The target was a cupin type-2 domain-containing protein from Burkholderiales, and the binder was a nanobody. All structures and binding outcomes here were predicted by computation, and none was measured. Residues are numbered sequentially along each chain, not by an antibody scheme.

Target sequence: MAQAHARPGEVVRLAPYGERLAEHRTTAILKAEQLELVRIVLPAGRGLPEHRAPGEITVLCLEGRIAFDTPAGRQVMQAGDLIHLPRQEPHALLALENASALVTLCIARTA

Starting nanobody: EVKLVESGGGLVQPGGSLRLSCAASGSIDNYERVGWYRQTPGKQRDLVADITNEDSTNYGDSVKGRFTISRDNTKNTVYLQMNSLKPEDTAVYYCYGKLFFGARYWGQGTQVTVSS

Modelled complex:
């Protein structure tokens, strides 16, 4: 059964999966009017190829170590680290250790 | 760079079968959905089938019951089993993937021709 998205006002627990990380999949946490949140799960050696997002994003590393590539170069993220990217900024991720991260996408408003 | 590579196309007789494969870069688990569209000359691409990260499937009306989409996360590959092929299934078949961030990516296409 597919996991339901979080409802407004509902607390979402984002504790590290730890040793059981490989038993979990990348999931959408919520899709709202102006925000989409996704928990990315990356076993060591796996990653996301270079891509672009249609809006601004933040990436918060929840556990593990993630190599984060942008045009400015590679930076390694660990638990608690956060990076912000403007819309359309190319980026790629590679898990150096079993890792998960919370990605927030800002969806442009219709103003 | 997102990269999707199709294989398995070819010439087949009516009533025959083919299995298409699409190798995806990165982890296929991190695609919100992956699947197949097809296009005949002069027409828009039409959905054939897709499958979500949570294994929900969707099929175009003309292929329901004949085609089956599946994926193998360990091989980063999505498959389209095409049975009971008809001349109307002749088209270029494109793999596509949608990352969780809304962007869609397309392969280069593989030709399927159903003819005697």
């Amino acid at each position: 059964m597919a996991q339901a998205h979080a409802r407004p006002g509902e607390v979402v627990r984002l504790a590290p999966y730890g040793e059981r990380l490989a038993e979990h999949r990348t999931t959408a946490i919520l899709k709202a009017e102006q925000l989409e949140l996704v928990r990315i799960v990356l076993p060591a050696g796996r990653g996301l190829p270079e891509h672009r997002a249609p809006g601004e994003i933040t990436v918060l590393c929840l556990e593990g170590r993630i190599a984060f590539d942008t045009p400015a170069g590679r930076q390694v993220m660990q638990a608690g680290d956060l990076i912000h990217l403007p819309r359309q900024e190319p980026h790629a991720l590679l898990a150096l250790e079993n890792a998960s991260a919370l990605v927030t996408l800002c969806i442009a408003r219709t103003a | 760079e997102v990269k999707l590579v199709e294989s398995g196309g070819g010439l087949v007789q009516p009533g025959g079968s083919l299995r298409l494969s699409c190798a995806a870069s990165g982890s296929i688990d991190n695609y919100e959905r992956v699947g197949w569209y097809r296009q005949t000359p002069g027409k828009q691409r039409d959905l054939v089938a897709d499958i979500t990260n949570e294994d929900s499937t969707n099929y175009g009306d003309s292929v329901k019951g004949r085609f089956t989409i599946s994926r193998d996360n360990t091989k980063n590959t999505v498959y389209l089993q095409m049975n009971s092929l008809k001349p109307e299934d002749t088209a270029v078949y494109y793999c596509y993937g949608k990352l969780f961030f809304g962007a869609r990516y397309w392969g280069q296409g593989t030709q399927v021709t159903v003819s005697s």

The starting design touched the target with all three CDRs. In CDR3, Leu99 lay against target His51, Phe100 against target Thr26, Ala28 and Val38, and Phe101 against target Val103. In CDR1, Asn30 hydrogen-bonded to target Thr26, and Glu32 formed a salt bridge with target Lys31. CDR2 met the target's N-terminus and Arg25, while framework Val2 made a backbone hydrogen bond with target Glu50. Each new design was compared with its parent, the best design so far.

## Design 1

Asn30Ser with Phe100Leu was predicted to weaken binding. In the parent, Asn30 had touched target Thr26 and Leu48, and Phe100 had covered target Thr26, Ala28 and Val38. Both replacements were smaller, but the variant could not be placed reliably, so the cause stayed open.

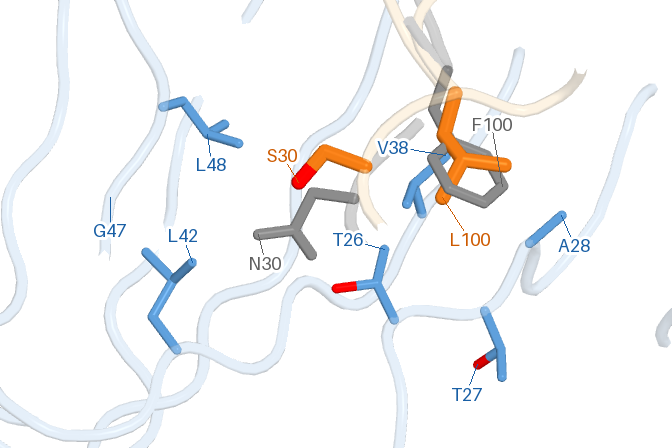
Phe100Leu and Asn30Ser near target Thr26, Val38 and Leu48, with old side chains gray, new ones orange and target residues blue. Here and below, any dashes link polar atoms that lie close in one sampled model; only those that persist from model to model count as bonds in the text.

## Design 2

Phe101Tyr strengthened the modelled interaction. Phe101 had rested only against target Val103. The tyrosine also reached target Ile40, Leu48, Ala53 and Ile57, hydrogen-bonded to target His51 and His91, and bonded through its backbone to target Glu36. The added hydroxyl probably anchored the ring in a greasy pocket with polar partners, outweighing contacts lost at binder Ser25 and Ser27. This design became the parent.

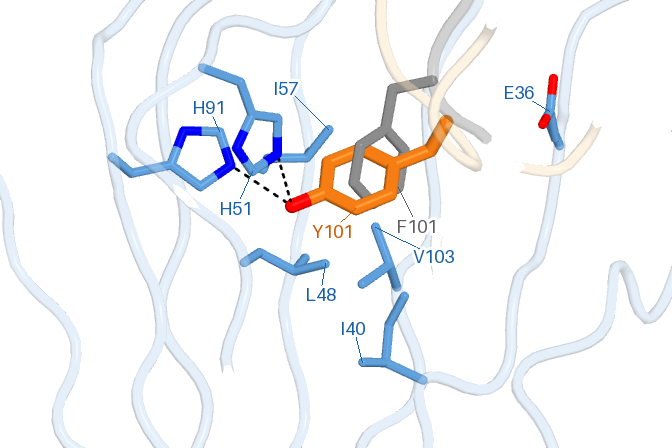
Phe101Tyr among target Ile40, His51, Ile57, His91 and Val103.

## Design 3

With Asp29Phe, Asn30Phe, Glu54Asp and Tyr101Gly, predicted affinity fell. Phe29 leaned on target Arg25, Phe30 kept contact with target Leu48 without the asparagine's hydrogen bonds, and position 54 stayed marginal. Gly101 retained only the backbone bond to target Glu36. The emptied pocket was the likeliest cost, though the edits were not separated.

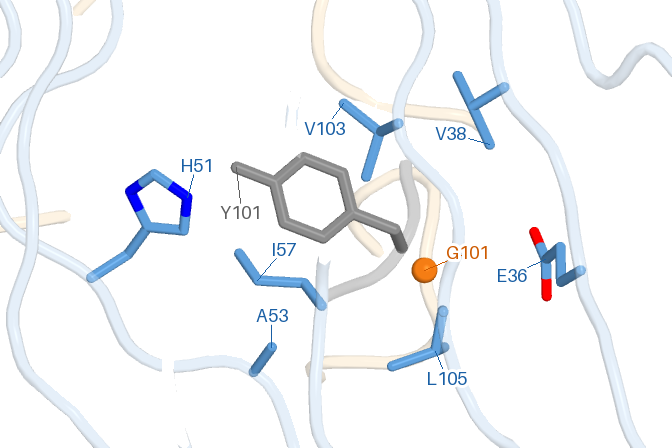
Tyr101Gly near target Glu36, His51, Ile57 and Val103.

## Design 4

The combination of Gly26Glu, Asp29Gly, Asn30Gly and Tyr105Asn was predicted to bind worse. The nanobody settled in a different pose, where Glu26 formed a salt bridge with target Arg87 and a hydrogen bond with target Gln88. Gly30 lost the bonds to target Thr26 and Gly47, and positions 29 and 105 contributed little. The new salt bridge apparently could not make up for the rearrangement.

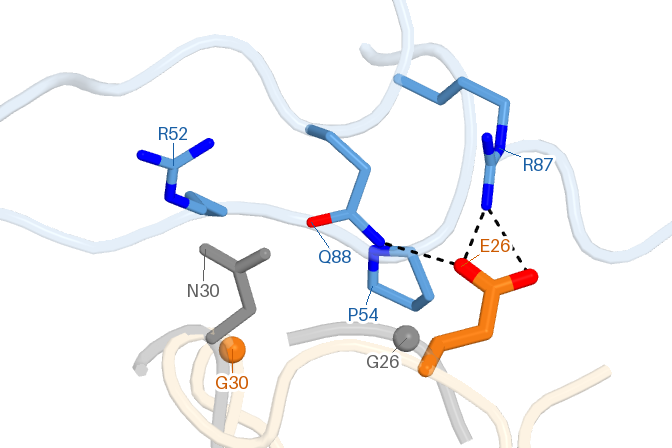
Asn30Gly and Gly26Glu near target Arg52, Arg87 and Gln88, with the old binder laid onto the new pose.

## Design 5

Gly26Phe, Asp29Gln, Glu32Asp and Leu99Lys produced a large predicted loss. No dependable pose emerged. Shortening Glu32 may have broken its salt bridge with target Lys31, and lysine put a charge where Leu99 had met target His51.

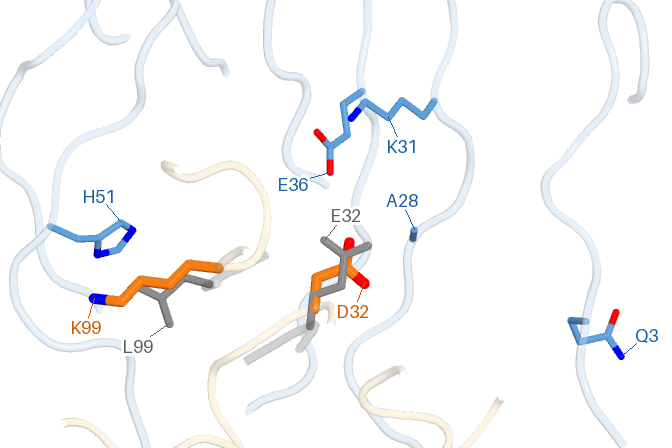
Glu32Asp and Leu99Lys near target Lys31, Glu36 and His51.

## Design 6

Asn30Ile, Leu99Pro, Phe100Leu and Ala103Arg were together predicted to weaken binding sharply. The placement was uncertain. Isoleucine could not reproduce Asn30's side-chain hydrogen bonding, proline may have distorted CDR3 beside target His51, and arginine added positive charge near target Arg52.

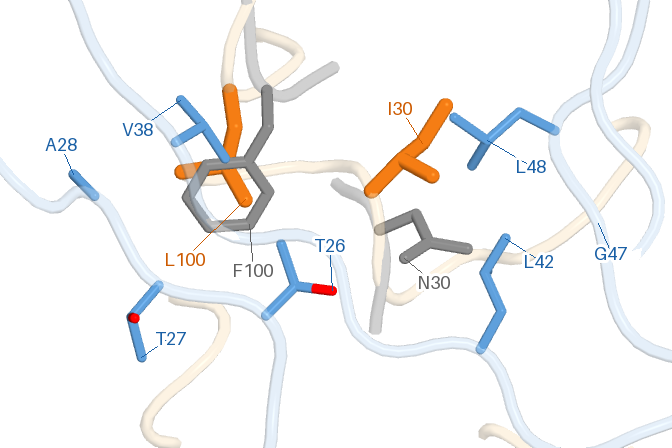
Phe100Leu and Asn30Ile near target Thr26, Val38 and Leu48.

## Design 7

With Gly102Ala and Ala103Asp, predicted affinity rose. Both positions had only grazed the target loop around Arg52. Now Ala102 lay against target His51, while Asp103 made a backbone-to-backbone hydrogen bond with target Arg52 and another hydrogen bond with target Gln88. The pair probably fastened CDR3 along this loop, though their shares were unknown. Both were carried forward into the new parent.

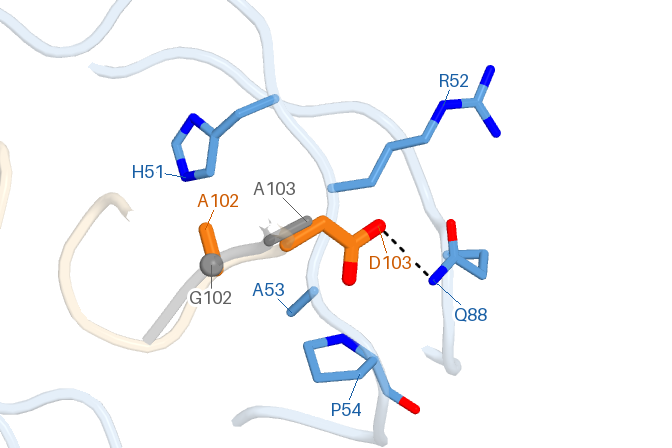
Ala103Asp and Gly102Ala beside target His51, Arg52 and Gln88.

## Design 8

Tyr101Leu made the modelled interaction much weaker. Leucine touched target Glu36, Val38, Val103 and Leu105, but lost target Ile40, Ala53 and Ile57 and the hydrogen bonds to target His51 and His91. Hydrophobicity alone seemed insufficient here, since leucine lacked the tyrosine's reach and hydroxyl.

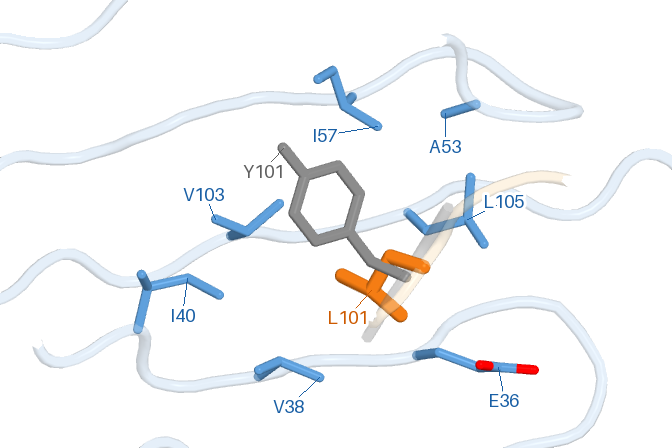
Tyr101Leu near target Val38, Ile40, Ile57 and Val103.

## Design 9

The design carrying Phe100Ser and Tyr101Phe was predicted to bind far worse. Its position on the target was unresolved. The edits removed both the ring covering target Thr26 to Ala28 and the hydroxyl that had bonded to target His51 and His91, plausibly loosening neighbouring anchors at once.

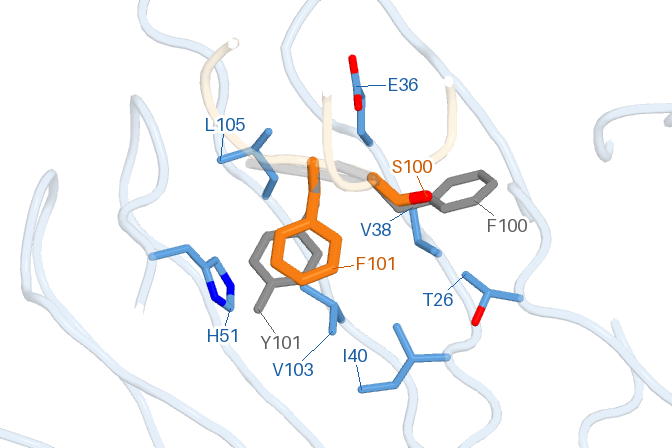
Tyr101Phe and Phe100Ser near target Thr26, Val38 and His51.

## Design 10

Glu32Asp with Asn53His gave a predicted loss. The shorter Asp32 made no lasting contact, forfeiting the salt bridge with target Lys31. His53 touched target Pro49 instead of bonding to the backbone of target Thr26. Either missing polar link could have been responsible.

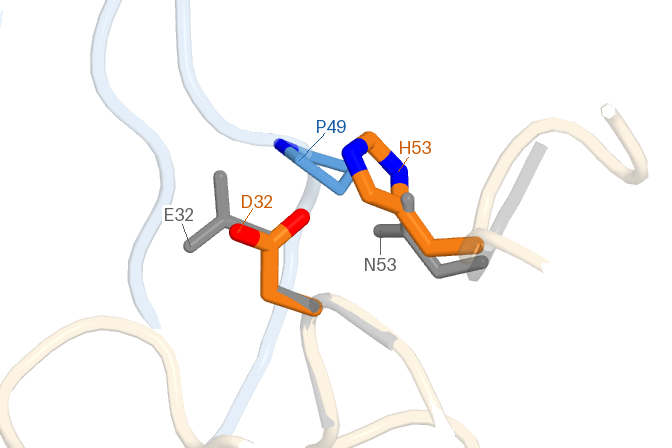
Asn53His and Glu32Asp with target Pro49, the old binder laid onto the new pose.

## Design 11

After Asp29Glu, Asn53His, Phe100Gln and Ala102Asn, predicted affinity fell steeply. The complex was too uncertain to read contacts from. Polar amides replaced the nonpolar groups facing target Val38 and His51, which may have added to the cost of changing Asn53.

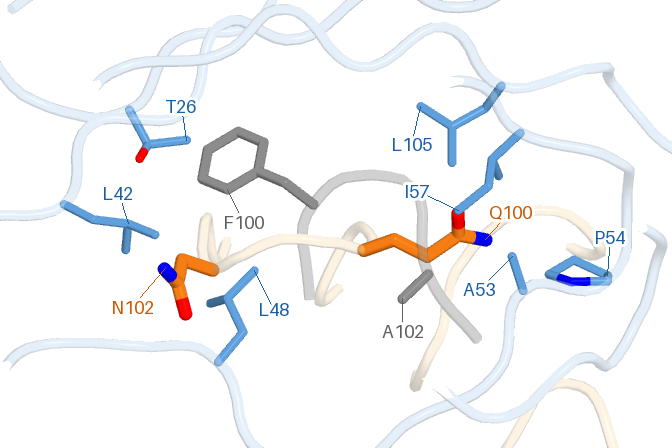
Phe100Gln and Ala102Asn near target Thr26, Leu48 and Ala53.

## Design 12

Phe100Ile with Tyr101Phe was predicted to weaken binding greatly. No trustworthy arrangement was found. Both positions stayed hydrophobic, which suggested that the flat ring at 100, the histidine-binding hydroxyl at 101, or both supplied something more specific.

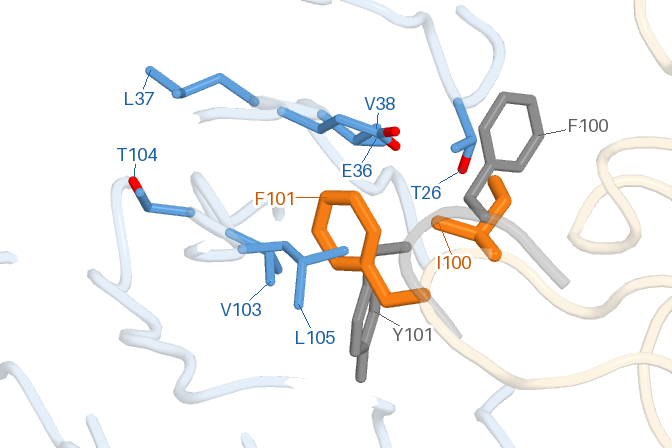
Tyr101Phe and Phe100Ile near target Thr26, Val38 and Val103.

## Design 13

Gly26Arg, Leu99Ser, Asp103Pro and Tyr105Met left the modelled interaction far weaker. The variant had no reliable pose. In the parent, Leu99, Asp103 and Tyr105 had all held the target's His51–Arg52 stretch. Proline lacks a backbone NH and methionine a hydroxyl, so hydrogen bonds to target Arg52 may have been lost.

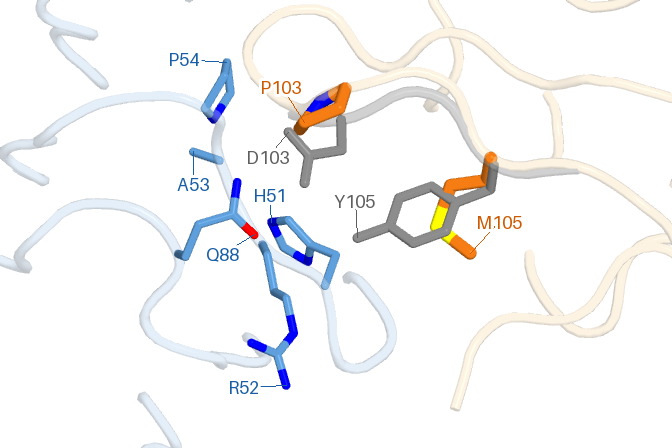
Asp103Pro and Tyr105Met near target His51, Arg52 and Gln88, with the variant laid onto the earlier design's pose.

## Design 14

Tyr101Gly and Asp103Gly lowered predicted affinity. The glycines made backbone bonds to target Glu36 and Arg52, but the pocket contacts and the bond to target Gln88 disappeared. A new salt bridge between binder Lys98 and target Glu36 may have softened the loss, although the contacts did not fully explain why this fared better than Tyr101Leu.

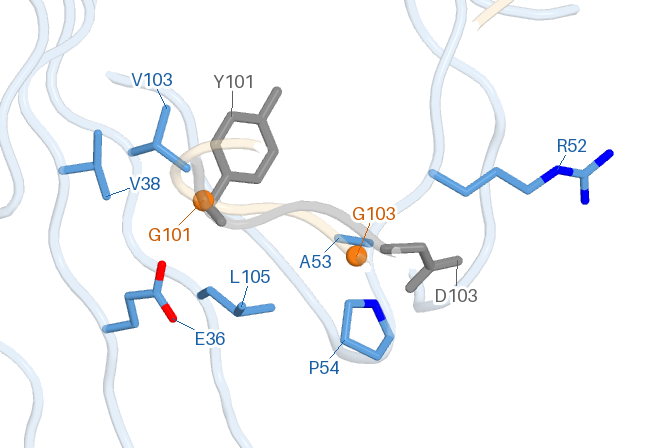
Tyr101Gly and Asp103Gly near target Glu36, Arg52 and Val103.

## Design 15

With Asn53Leu, Tyr101Met, Asp103Ile and Tyr105Gln, the nanobody was predicted to bind much worse. It could not be positioned with confidence. Every replaced residue had made a hydrogen bond, among them those to target Thr26, His91 and Gln88, and the mostly nonpolar substitutes were probably unable to maintain that network.

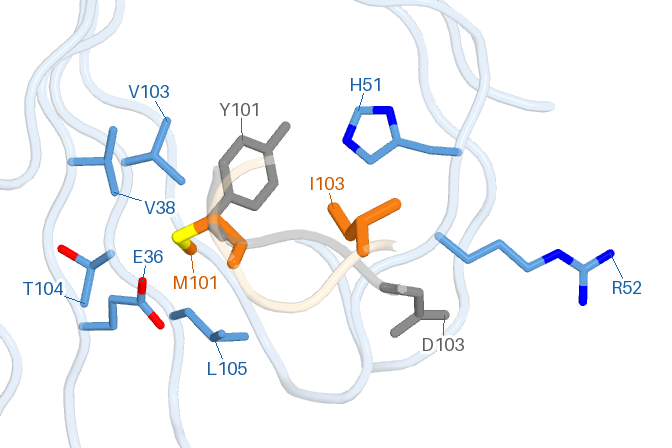
Tyr101Met and Asp103Ile near target Glu36, His51 and Arg52.

## Design 16

Phe100Leu on its own weakened the modelled interaction. Leucine still touched target Thr26, Thr27 and Val38 but no longer reached target Ala28, and binder Asn53 lost its bond to the target Thr26 backbone. The broader ring appeared to cover this surface better.

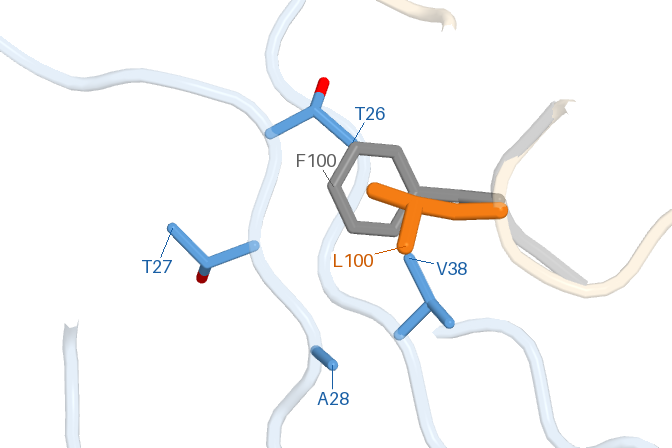
Phe100Leu against target Thr26, Thr27, Ala28 and Val38.

## Design 17

Phe100Asp was predicted to weaken binding. Aspartate kept contact with target Thr26 and Val38, lost target Thr27 and Ala28, and brought negative charge close to target Glu36. Reduced coverage, shared with leucine, was the likely problem, perhaps compounded by repulsion.

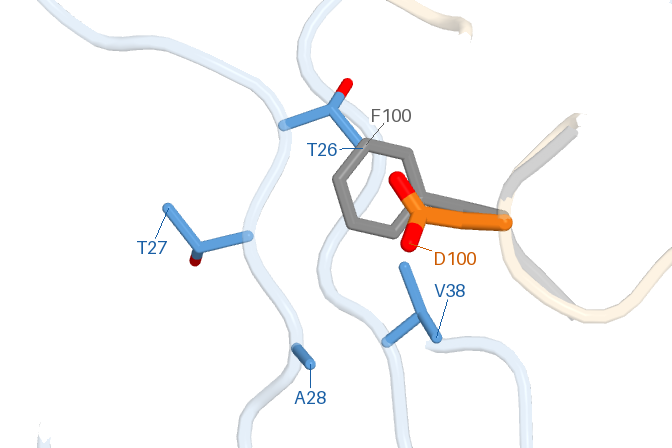
Phe100Asp beside target Thr26, Thr27, Ala28 and Val38.

## Design 18

For Ser27Ala with Tyr105Glu, predicted affinity dropped. Position 27 only brushed target Arg46 before and after. Tyr105 had lain against target His51 and bonded to the target Arg52 backbone, whereas glutamate hardly reached the histidine. That was the more plausible cause, though binder Asn30 also lost its bond to target Thr26.

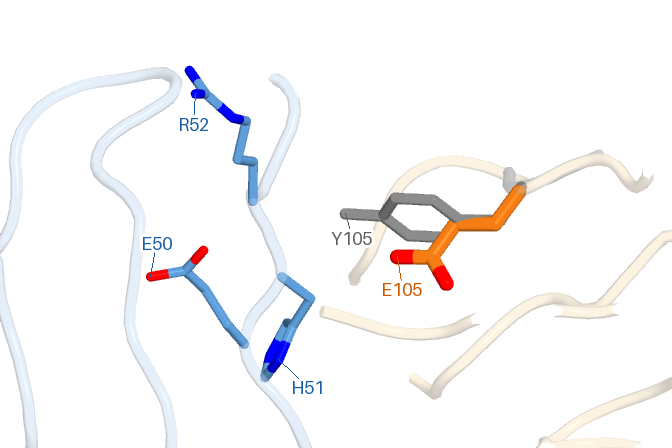
Tyr105Glu near target Glu50, His51 and Arg52.

## Design 19

Asn30Phe, Val34Ile, Asp55Gly and Arg104Glu gave a predicted gain. Phe30 gave up the hydrogen bond to target Thr26 but lay against target Leu42 as well as Leu48, a nonpolar patch suited to a ring. The other edited positions made no persistent contact before or after. Phe30 was thus the visible explanation, but it was never tested alone, and indirect effects remained possible. Its earlier appearance, in Design 3, had coincided with removal of Tyr101. All four edits were kept.

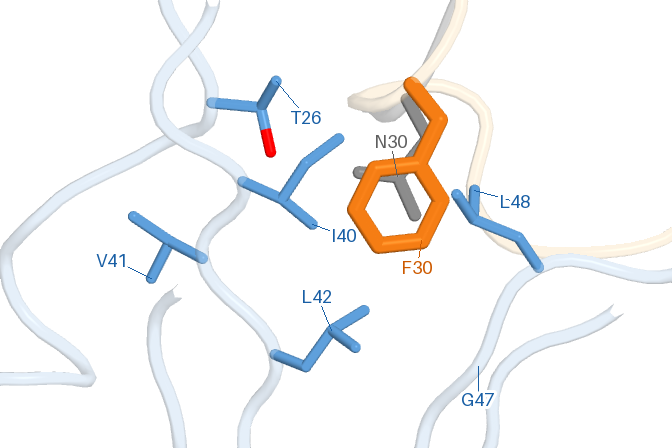
Asn30Phe beside target Thr26, Leu42 and Leu48.

## The final design

Design 19 was the best overall, carrying Asn30Phe, Val34Ile, Asp55Gly, Phe101Tyr, Gly102Ala, Ala103Asp and Arg104Glu. It was predicted to bind far better than the starting design, with moderate confidence in the modelled interface.

Final sequence: EVKLVESGGGLVQPGGSLRLSCAASGSIDFYERIGWYRQTPGKQRDLVADITNEGSTNYGDSVKGRFTISRDNTKNTVYLQMNSLKPEDTAVYYCYGKLFYADEYWGQGTQVTVSS

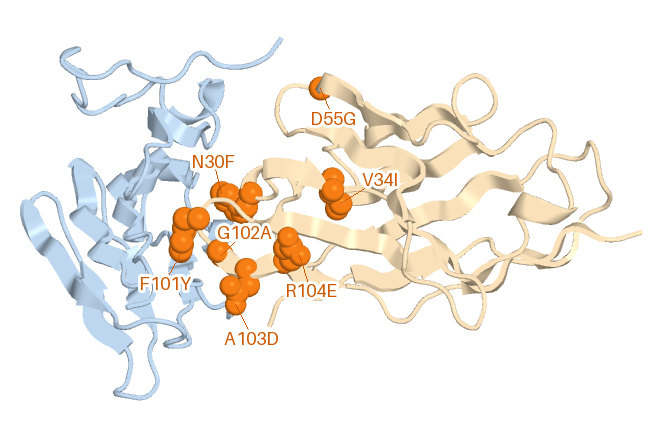
The final complex, with the target pale blue, the binder pale orange and side chains that differ from the start as orange spheres.

## What the target wants

The predictions favored an interface carried by CDR3, with the clearest evidence at binder positions 100 and 101. Position 101 wanted tyrosine, its ring among target Ile40, Ile57 and Val103 and its hydroxyl at target His51 and His91. Position 100 wanted phenylalanine across target Thr26 to Ala28 and Val38.

Evidence from combined edits favored Leu99, Ala102 and Tyr105 against target His51, Asp103 at target Arg52 and Gln88, and Phe30 over target Leu42 and Leu48. It also supported keeping Glu32, long enough to reach target Lys31, and Asn53, bonded to the target Thr26 backbone.

The predictions disfavored smaller or acidic residues at 100, aliphatic residues or glycine at 101, and combinations that stripped hydrogen bonds from the target's His51–Arg52 loop.